**Aromatic and Aliphatic Contacts at the Surface of a CoA-Binding Protein: A Nanobody Case Study**

The most distinctive residue of this site is an aspartate, the only acidic side chain in a patch otherwise made of small nonpolar residues, a few polar ones and an arginine. It belongs to a CoA-binding protein from Bacteroidota, and the binder set against it is a nanobody, a single antibody domain that reaches its target mainly through three loops, CDR1 to CDR3. Every structure and every outcome described here is computed, not measured in a laboratory.

Target sequence: MKTLVIGATTNKERYAYRAINSLIDKSHQVVAIGVKPGMALDVEIETEKIPFKSVDTVTLYVNPTIQKEYYDYVVSLKPRRVIFNPGTENPEFVQLLEQNGIDSEIACTLVLLATNQY

Starting nanobody sequence: QVQLVESGGGLVQAGGSLRLSCTASGYTSNLAFMAWYRQAPGKERELVAAITPGGFALYADSVKGRFTISRDNTKNTVSLQMDSLKPEDTAVYYCNANLFDGSSGKLEPFWGQGTQVTVSS

Residue numbers simply count along each chain as shown, not by an antibody scheme. The aspartate is D25 of the target, and the nanobody's K106, in CDR3, forms a salt bridge with it. Nearby, the backbone of the binder's S104 hydrogen-bonds to the target's N21. The rest of the interface is largely nonpolar. In the binder, F33 of CDR1 sits against the target's V111, A114 and T115; F56 of CDR2 against A107, C108 and V111; L58 of CDR2 against L112 and Q117; F100 of CDR3 against Y15, R18 and L110; and the framework residue L47 against T115 and Q117. This starting design is the first current lead.

The first step makes the substitution F33L in CDR1 of the binder. It is expected to lower affinity for the target sharply, and the lead stays as it is. The phenylalanine rests on the target's V111, A114 and T115; with leucine, the model finds no reliable placement for the residue. Leucine is also nonpolar but lacks the flat aromatic ring, which may be what this patch needs.

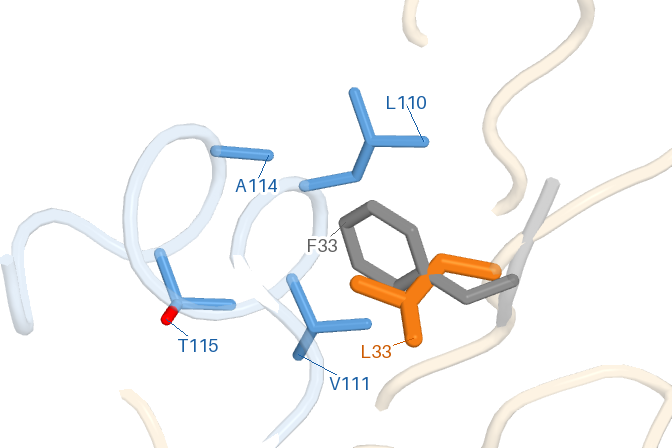
Close-up of F33L, laid onto the earlier design's pose, with the old side chain in gray, the new one in orange and target residues L110, V111, A114 and T115 in blue. Here and below, any dashes link polar atoms that lie close in one sampled model; the text counts only contacts that most of the models share.

The next step combines A50H in CDR2 with S103W and L107T in CDR3. In the A50H/S103W/L107T variant, recognition of the target is predicted to be much poorer than in the current lead, which is kept. All three original residues make only light contact: A50 with the target's V111 and T115, S103 with K12, and L107 with L110 and A114. None of the replacements is placed with confidence, and the blame cannot be divided among them.

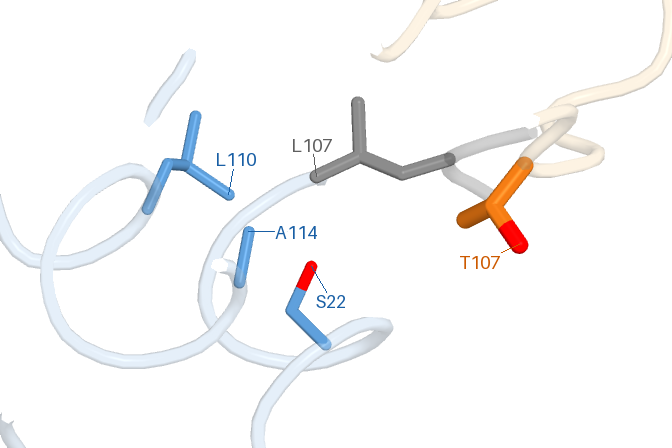
Close-up of L107T, laid onto the earlier design's pose, near target residues S22, L110 and A114.

Position 33 of the binder is changed again, this time by F33Y. The predicted effect on target engagement is a large reduction relative to the current lead, so the phenylalanine stays. Yet the tyrosine still lies against the target's V111, A114 and T115, just as its predecessor does, so the listed contacts do not explain the loss. One possibility is that the added polar hydroxyl is unwelcome in this mostly nonpolar setting.

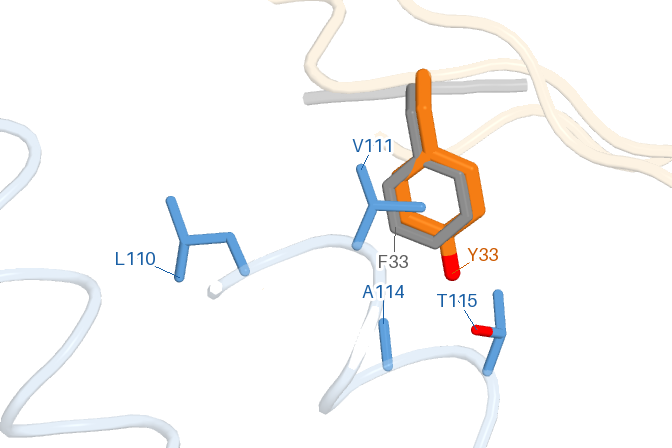
Close-up of F33Y near target residues L110, V111, A114 and T115.

Next comes L107W, a single substitution in CDR3 of the binder. It is expected to lower affinity for the target greatly, and the lead is unchanged. L107 makes only slight contact with the target's L110 and A114, while the tryptophan cannot be placed with confidence. Its much larger side chain is perhaps too bulky for the space that leucine occupies.

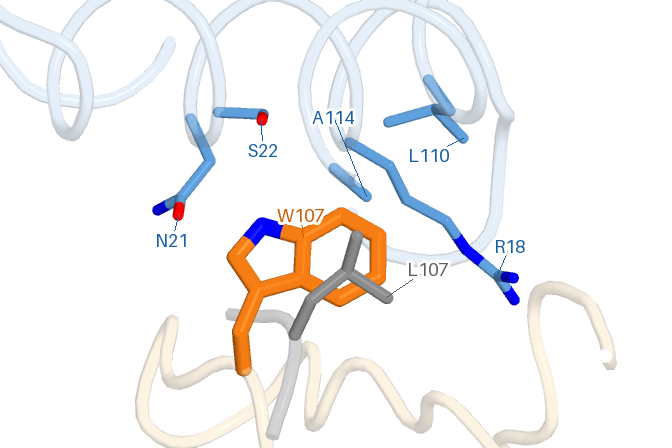
Close-up of L107W near target residues R18, N21, S22, L110 and A114.

The following step joins L58H in CDR2 with G102S and G105Y in CDR3. In the L58H/G102S/G105Y variant, recognition of the target is predicted to be improved over the current lead, and all three substitutions are carried forward. H58 touches the target's L112 and Q117 more lightly than L58 did, with slight contact to V111. Y105 lies against K12 and R18, and its backbone hydrogen-bonds to N21, where G105 made only faint contact with R18 and N21. Residue 102 has no steady target contact before or after. The binder's F56 also shifts, gaining P86 and I106 and losing V111. The new aromatic contacts of Y105 may help, but the three changes are not separated.

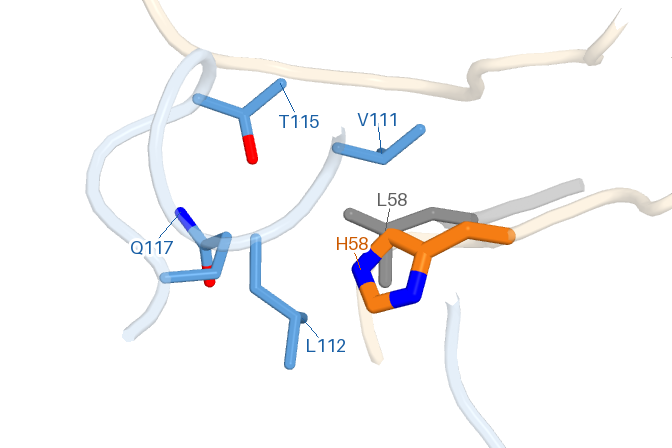
Close-up of L58H near target residues V111, L112, T115 and Q117.

F100I now alters CDR3 of the new lead. Its effect on target engagement is predicted to be a large reduction, and F100 is retained. The phenylalanine spans the target's Y15, R18 and L110; isoleucine keeps only R18, and the binder's L47 loses its contact with Q117. The smaller, non-aromatic side chain probably covers too little of this surface.

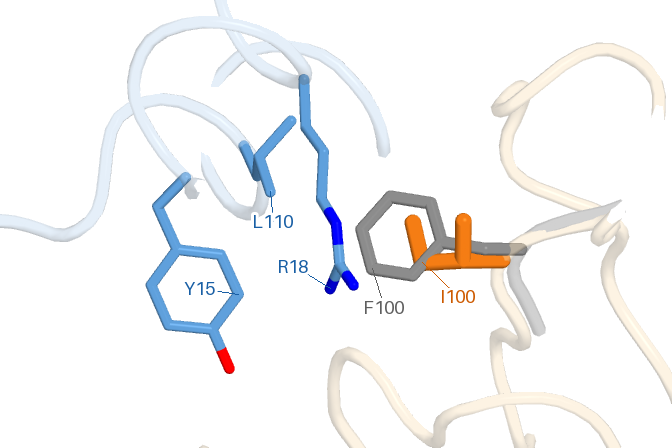
Close-up of F100I near target residues Y15, R18 and L110.

The next step combines F33K in CDR1, H58L in CDR2, which restores the starting residue, and F100S in CDR3. F33K/H58L/F100S is expected to lower affinity for the target by a wide margin, and the lead remains. Two aromatic side chains are removed together, one facing the target's V111, A114 and T115, the other Y15, R18 and L110. No new residue has a dependable placement. Putting a charge and a small polar group where phenylalanines sat is a plausible cause, though the share due to each substitution, H58L included, is unknown.

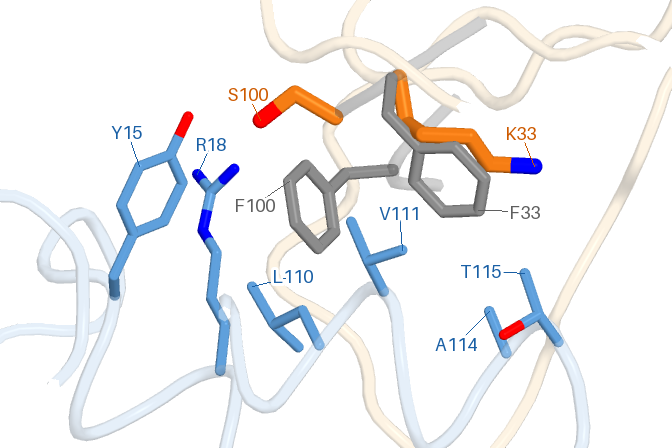
Close-up of F33K and F100S, laid onto the earlier design's pose, near target residues Y15, R18, L110, V111, A114 and T115.

T52Y and F56I in CDR2 are then joined with L107Y in CDR3. In the T52Y/F56I/L107Y variant, recognition of the target is predicted to be far poorer than in the current lead, which stands. T52 lightly touches the target's C108 and V111, F56 covers P86, I106, A107 and C108, and L107 brushes L110 and A114. The model gives no trustworthy position for any replacement, and the result cannot be assigned to one of them.

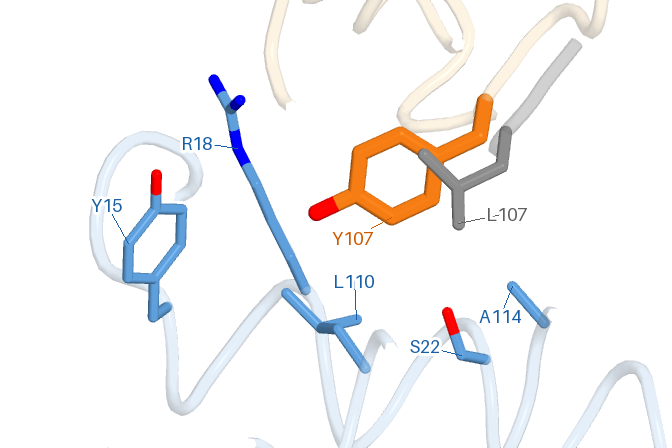
Close-up of L107Y, laid onto the earlier design's pose, near target residues Y15, R18, S22, L110 and A114.

F33L returns, now in the context of the improved lead. Its effect on target engagement is again predicted to be a large reduction, and F33 is kept. As before, the phenylalanine's contacts with the target's V111, A114 and T115 give way to a leucine without a reliable placement. The changes made elsewhere in the binder do not make leucine acceptable here, which fits a need for an aromatic ring.

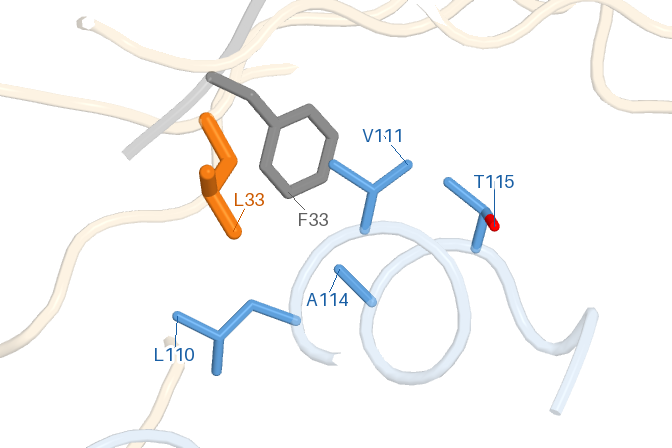
Close-up of F33L near target residues L110, V111, A114 and T115.

The next step makes P53I in CDR2 together with D101E and Y105G in CDR3, the last restoring the starting glycine. P53I/D101E/Y105G is expected to raise affinity for the target, and it becomes the current lead. I53 gains a slight contact with the target's Y15, where P53 had none, and residue 101 has no steady contact either way. G105 keeps only a light touch on N21, giving up K12, R18 and the backbone hydrogen bond, while F100 loses Y15. With more contacts lost than gained, the listed interactions do not explain the improvement.

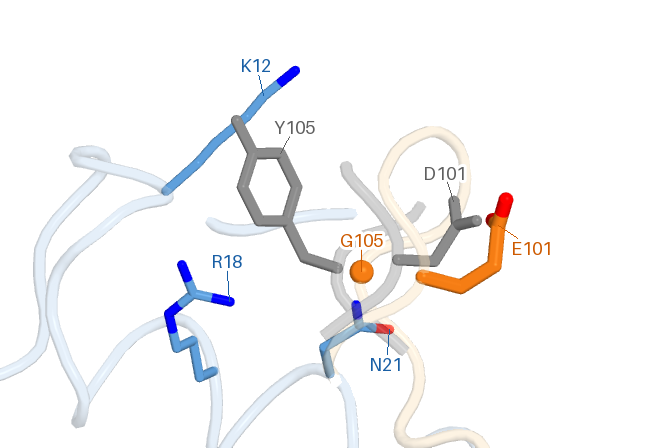
Close-up of Y105G and D101E near target residues K12, R18 and N21.

L107V trims the same CDR3 position by a single carbon. In the L107V variant, recognition of the target is predicted to be much poorer than in the current lead, so leucine stays. Valine still brushes the target's A114 but exchanges L110 for S22. Its shorter side chain may simply not reach far enough.

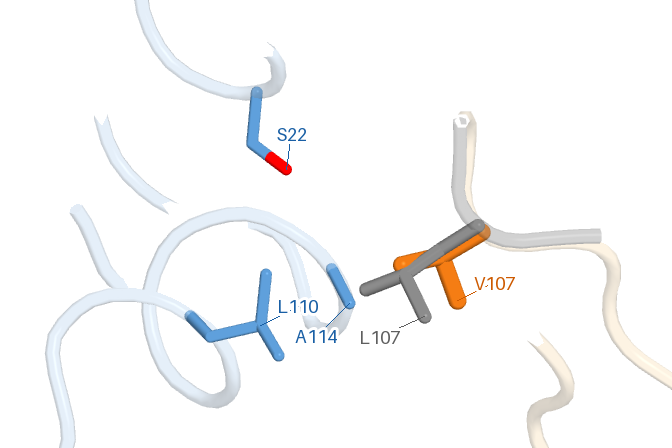
Close-up of L107V near target residues S22, L110 and A114.

T52R places a long, charged side chain in CDR2 of the binder. The predicted effect on target engagement is a large reduction, and the lead does not change. T52 rests against the target's C108, whereas the arginine has no confident placement. A small side chain probably suits this spot better than a large charged one.

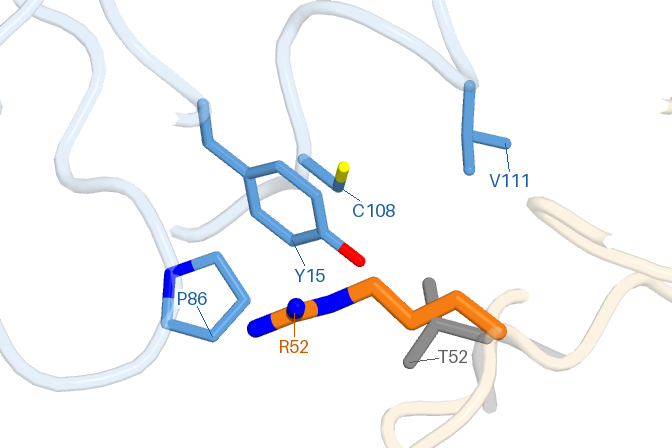
Close-up of T52R, laid onto the earlier design's pose, near target residues Y15, P86, C108 and V111.

F56H in CDR2 is then combined with F100Y and L107Y in CDR3. F56H/F100Y/L107Y is expected to lower affinity for the target severely, and none of it is carried forward. The original residues cover much of the nonpolar surface: F56 meets the target's P86, I106 and A107, F100 meets R18 and L110, and L107 lightly touches L110 and A114. All three replacements lack a reliable placement. Each adds polarity, which may disfavor them here, but their effects remain entangled.

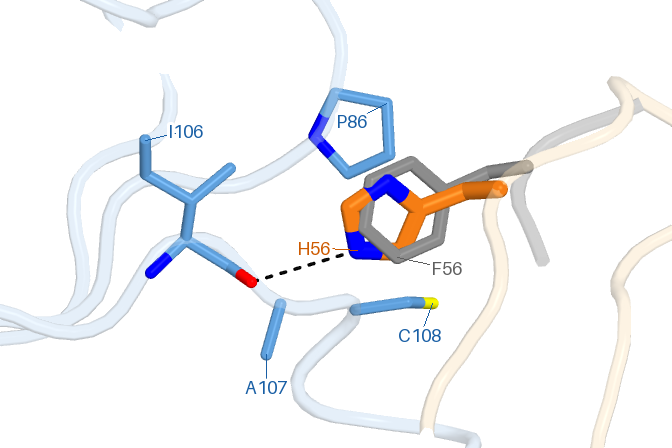
Close-up of F56H near target residues P86, I106, A107 and C108.

G105N gives CDR3 a polar side chain in place of none. In the G105N variant, recognition of the target is predicted to be about equal to that of the current lead, which is retained. G105 only grazes the target's N21. The asparagine side chain hydrogen-bonds to the backbone of K12, the residue also hydrogen-bonds to R18, and its own backbone bonds to N21. These additions bring no predicted gain, perhaps because polar groups give up contacts with water to make them.

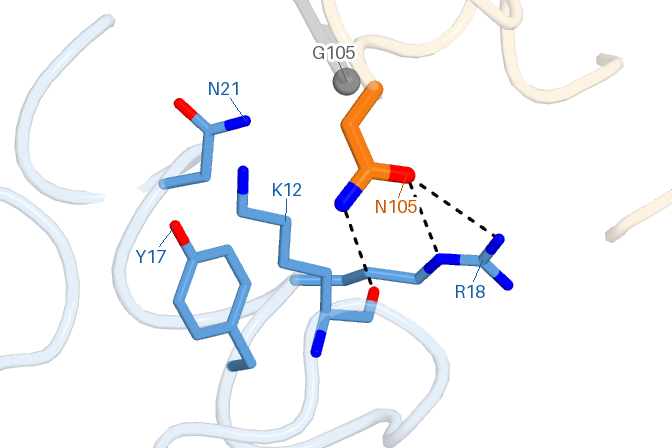
Close-up of G105N near target residues K12, Y17, R18 and N21.

L107F tests a larger nonpolar side chain in CDR3. It is predicted to reduce target engagement greatly relative to the current lead, and L107 stays. Phenylalanine makes firmer contact with the target's L110 and A114 than leucine does, but F100 loses L110, and the backbone hydrogen bond to N21 passes from S104 to S102. The extra bulk may disturb its neighbors more than its own contacts repay.

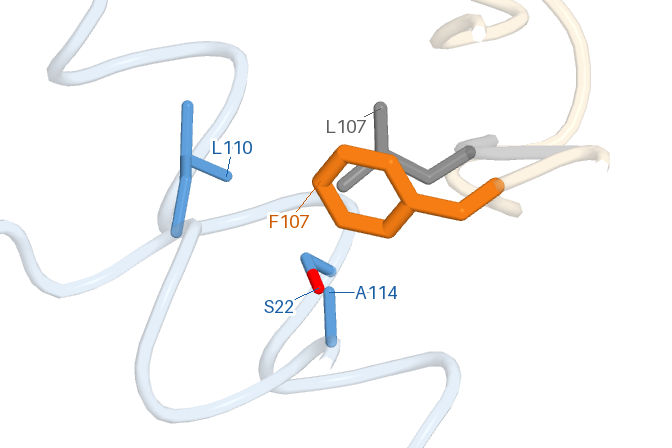
Close-up of L107F near target residues S22, L110 and A114.

A32F turns to the CDR1 residue beside F33. It is expected to raise affinity for the target, and it is carried forward. A32 has no steady target contact; F32 lies against the target's Y15, C108 and L110. In exchange, T52 loses C108 and F100 loses L110. The larger aromatic side chain probably gains by covering nonpolar surface that alanine leaves open.

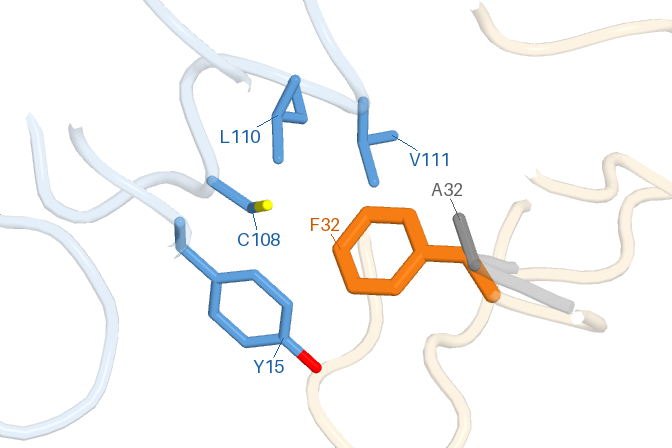
Close-up of A32F near target residues Y15, C108, L110 and V111.

This last lead is the best design overall, and it is predicted to be far better than the starting nanobody. It differs from the start by A32F, P53I, L58H, D101E and G102S.

Final nanobody sequence: QVQLVESGGGLVQAGGSLRLSCTASGYTSNLFFMAWYRQAPGKERELVAAITIGGFAHYADSVKGRFTISRDNTKNTVSLQMDSLKPEDTAVYYCNANLFESSSGKLEPFWGQGTQVTVSS

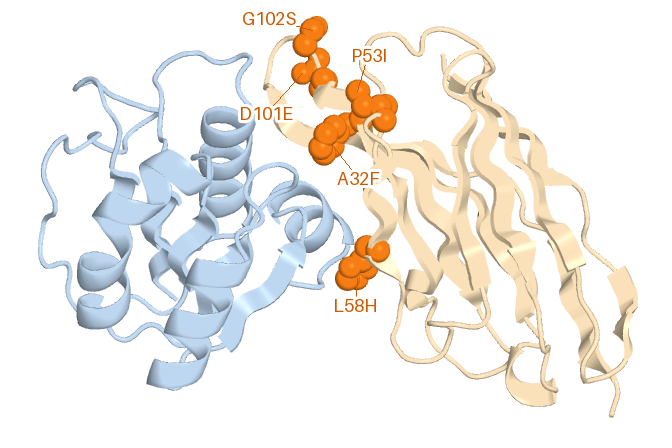
The whole final complex, with the target in pale blue, the binder in pale orange and the side chains that differ from the start shown as orange spheres.

What the predictions favor is a nonpolar, largely aromatic binder surface with a positive charge at one edge. Position 33 calls for phenylalanine: leucine and tyrosine each fail alone. Position 32 gains from phenylalanine. Position 100 also favors phenylalanine over isoleucine, while serine and tyrosine there were tried only alongside other changes. F56 covers P86, I106, A107 and C108 of the target, but its replacements were never tested alone, so its importance is likely rather than shown. Position 107 wants leucine itself: valine, phenylalanine and tryptophan each fail alone, so firmer contact is no guarantee of a better design. At position 52, arginine is best avoided. Position 105 is more forgiving, with glycine and asparagine ranking about equally. The value of H58, I53, E101 and S102 remains unresolved, since each arrived in a group. K106, facing D25, along with S104 and L47, was never varied; keeping a positive charge opposite that aspartate is sensible chemistry, not a tested result.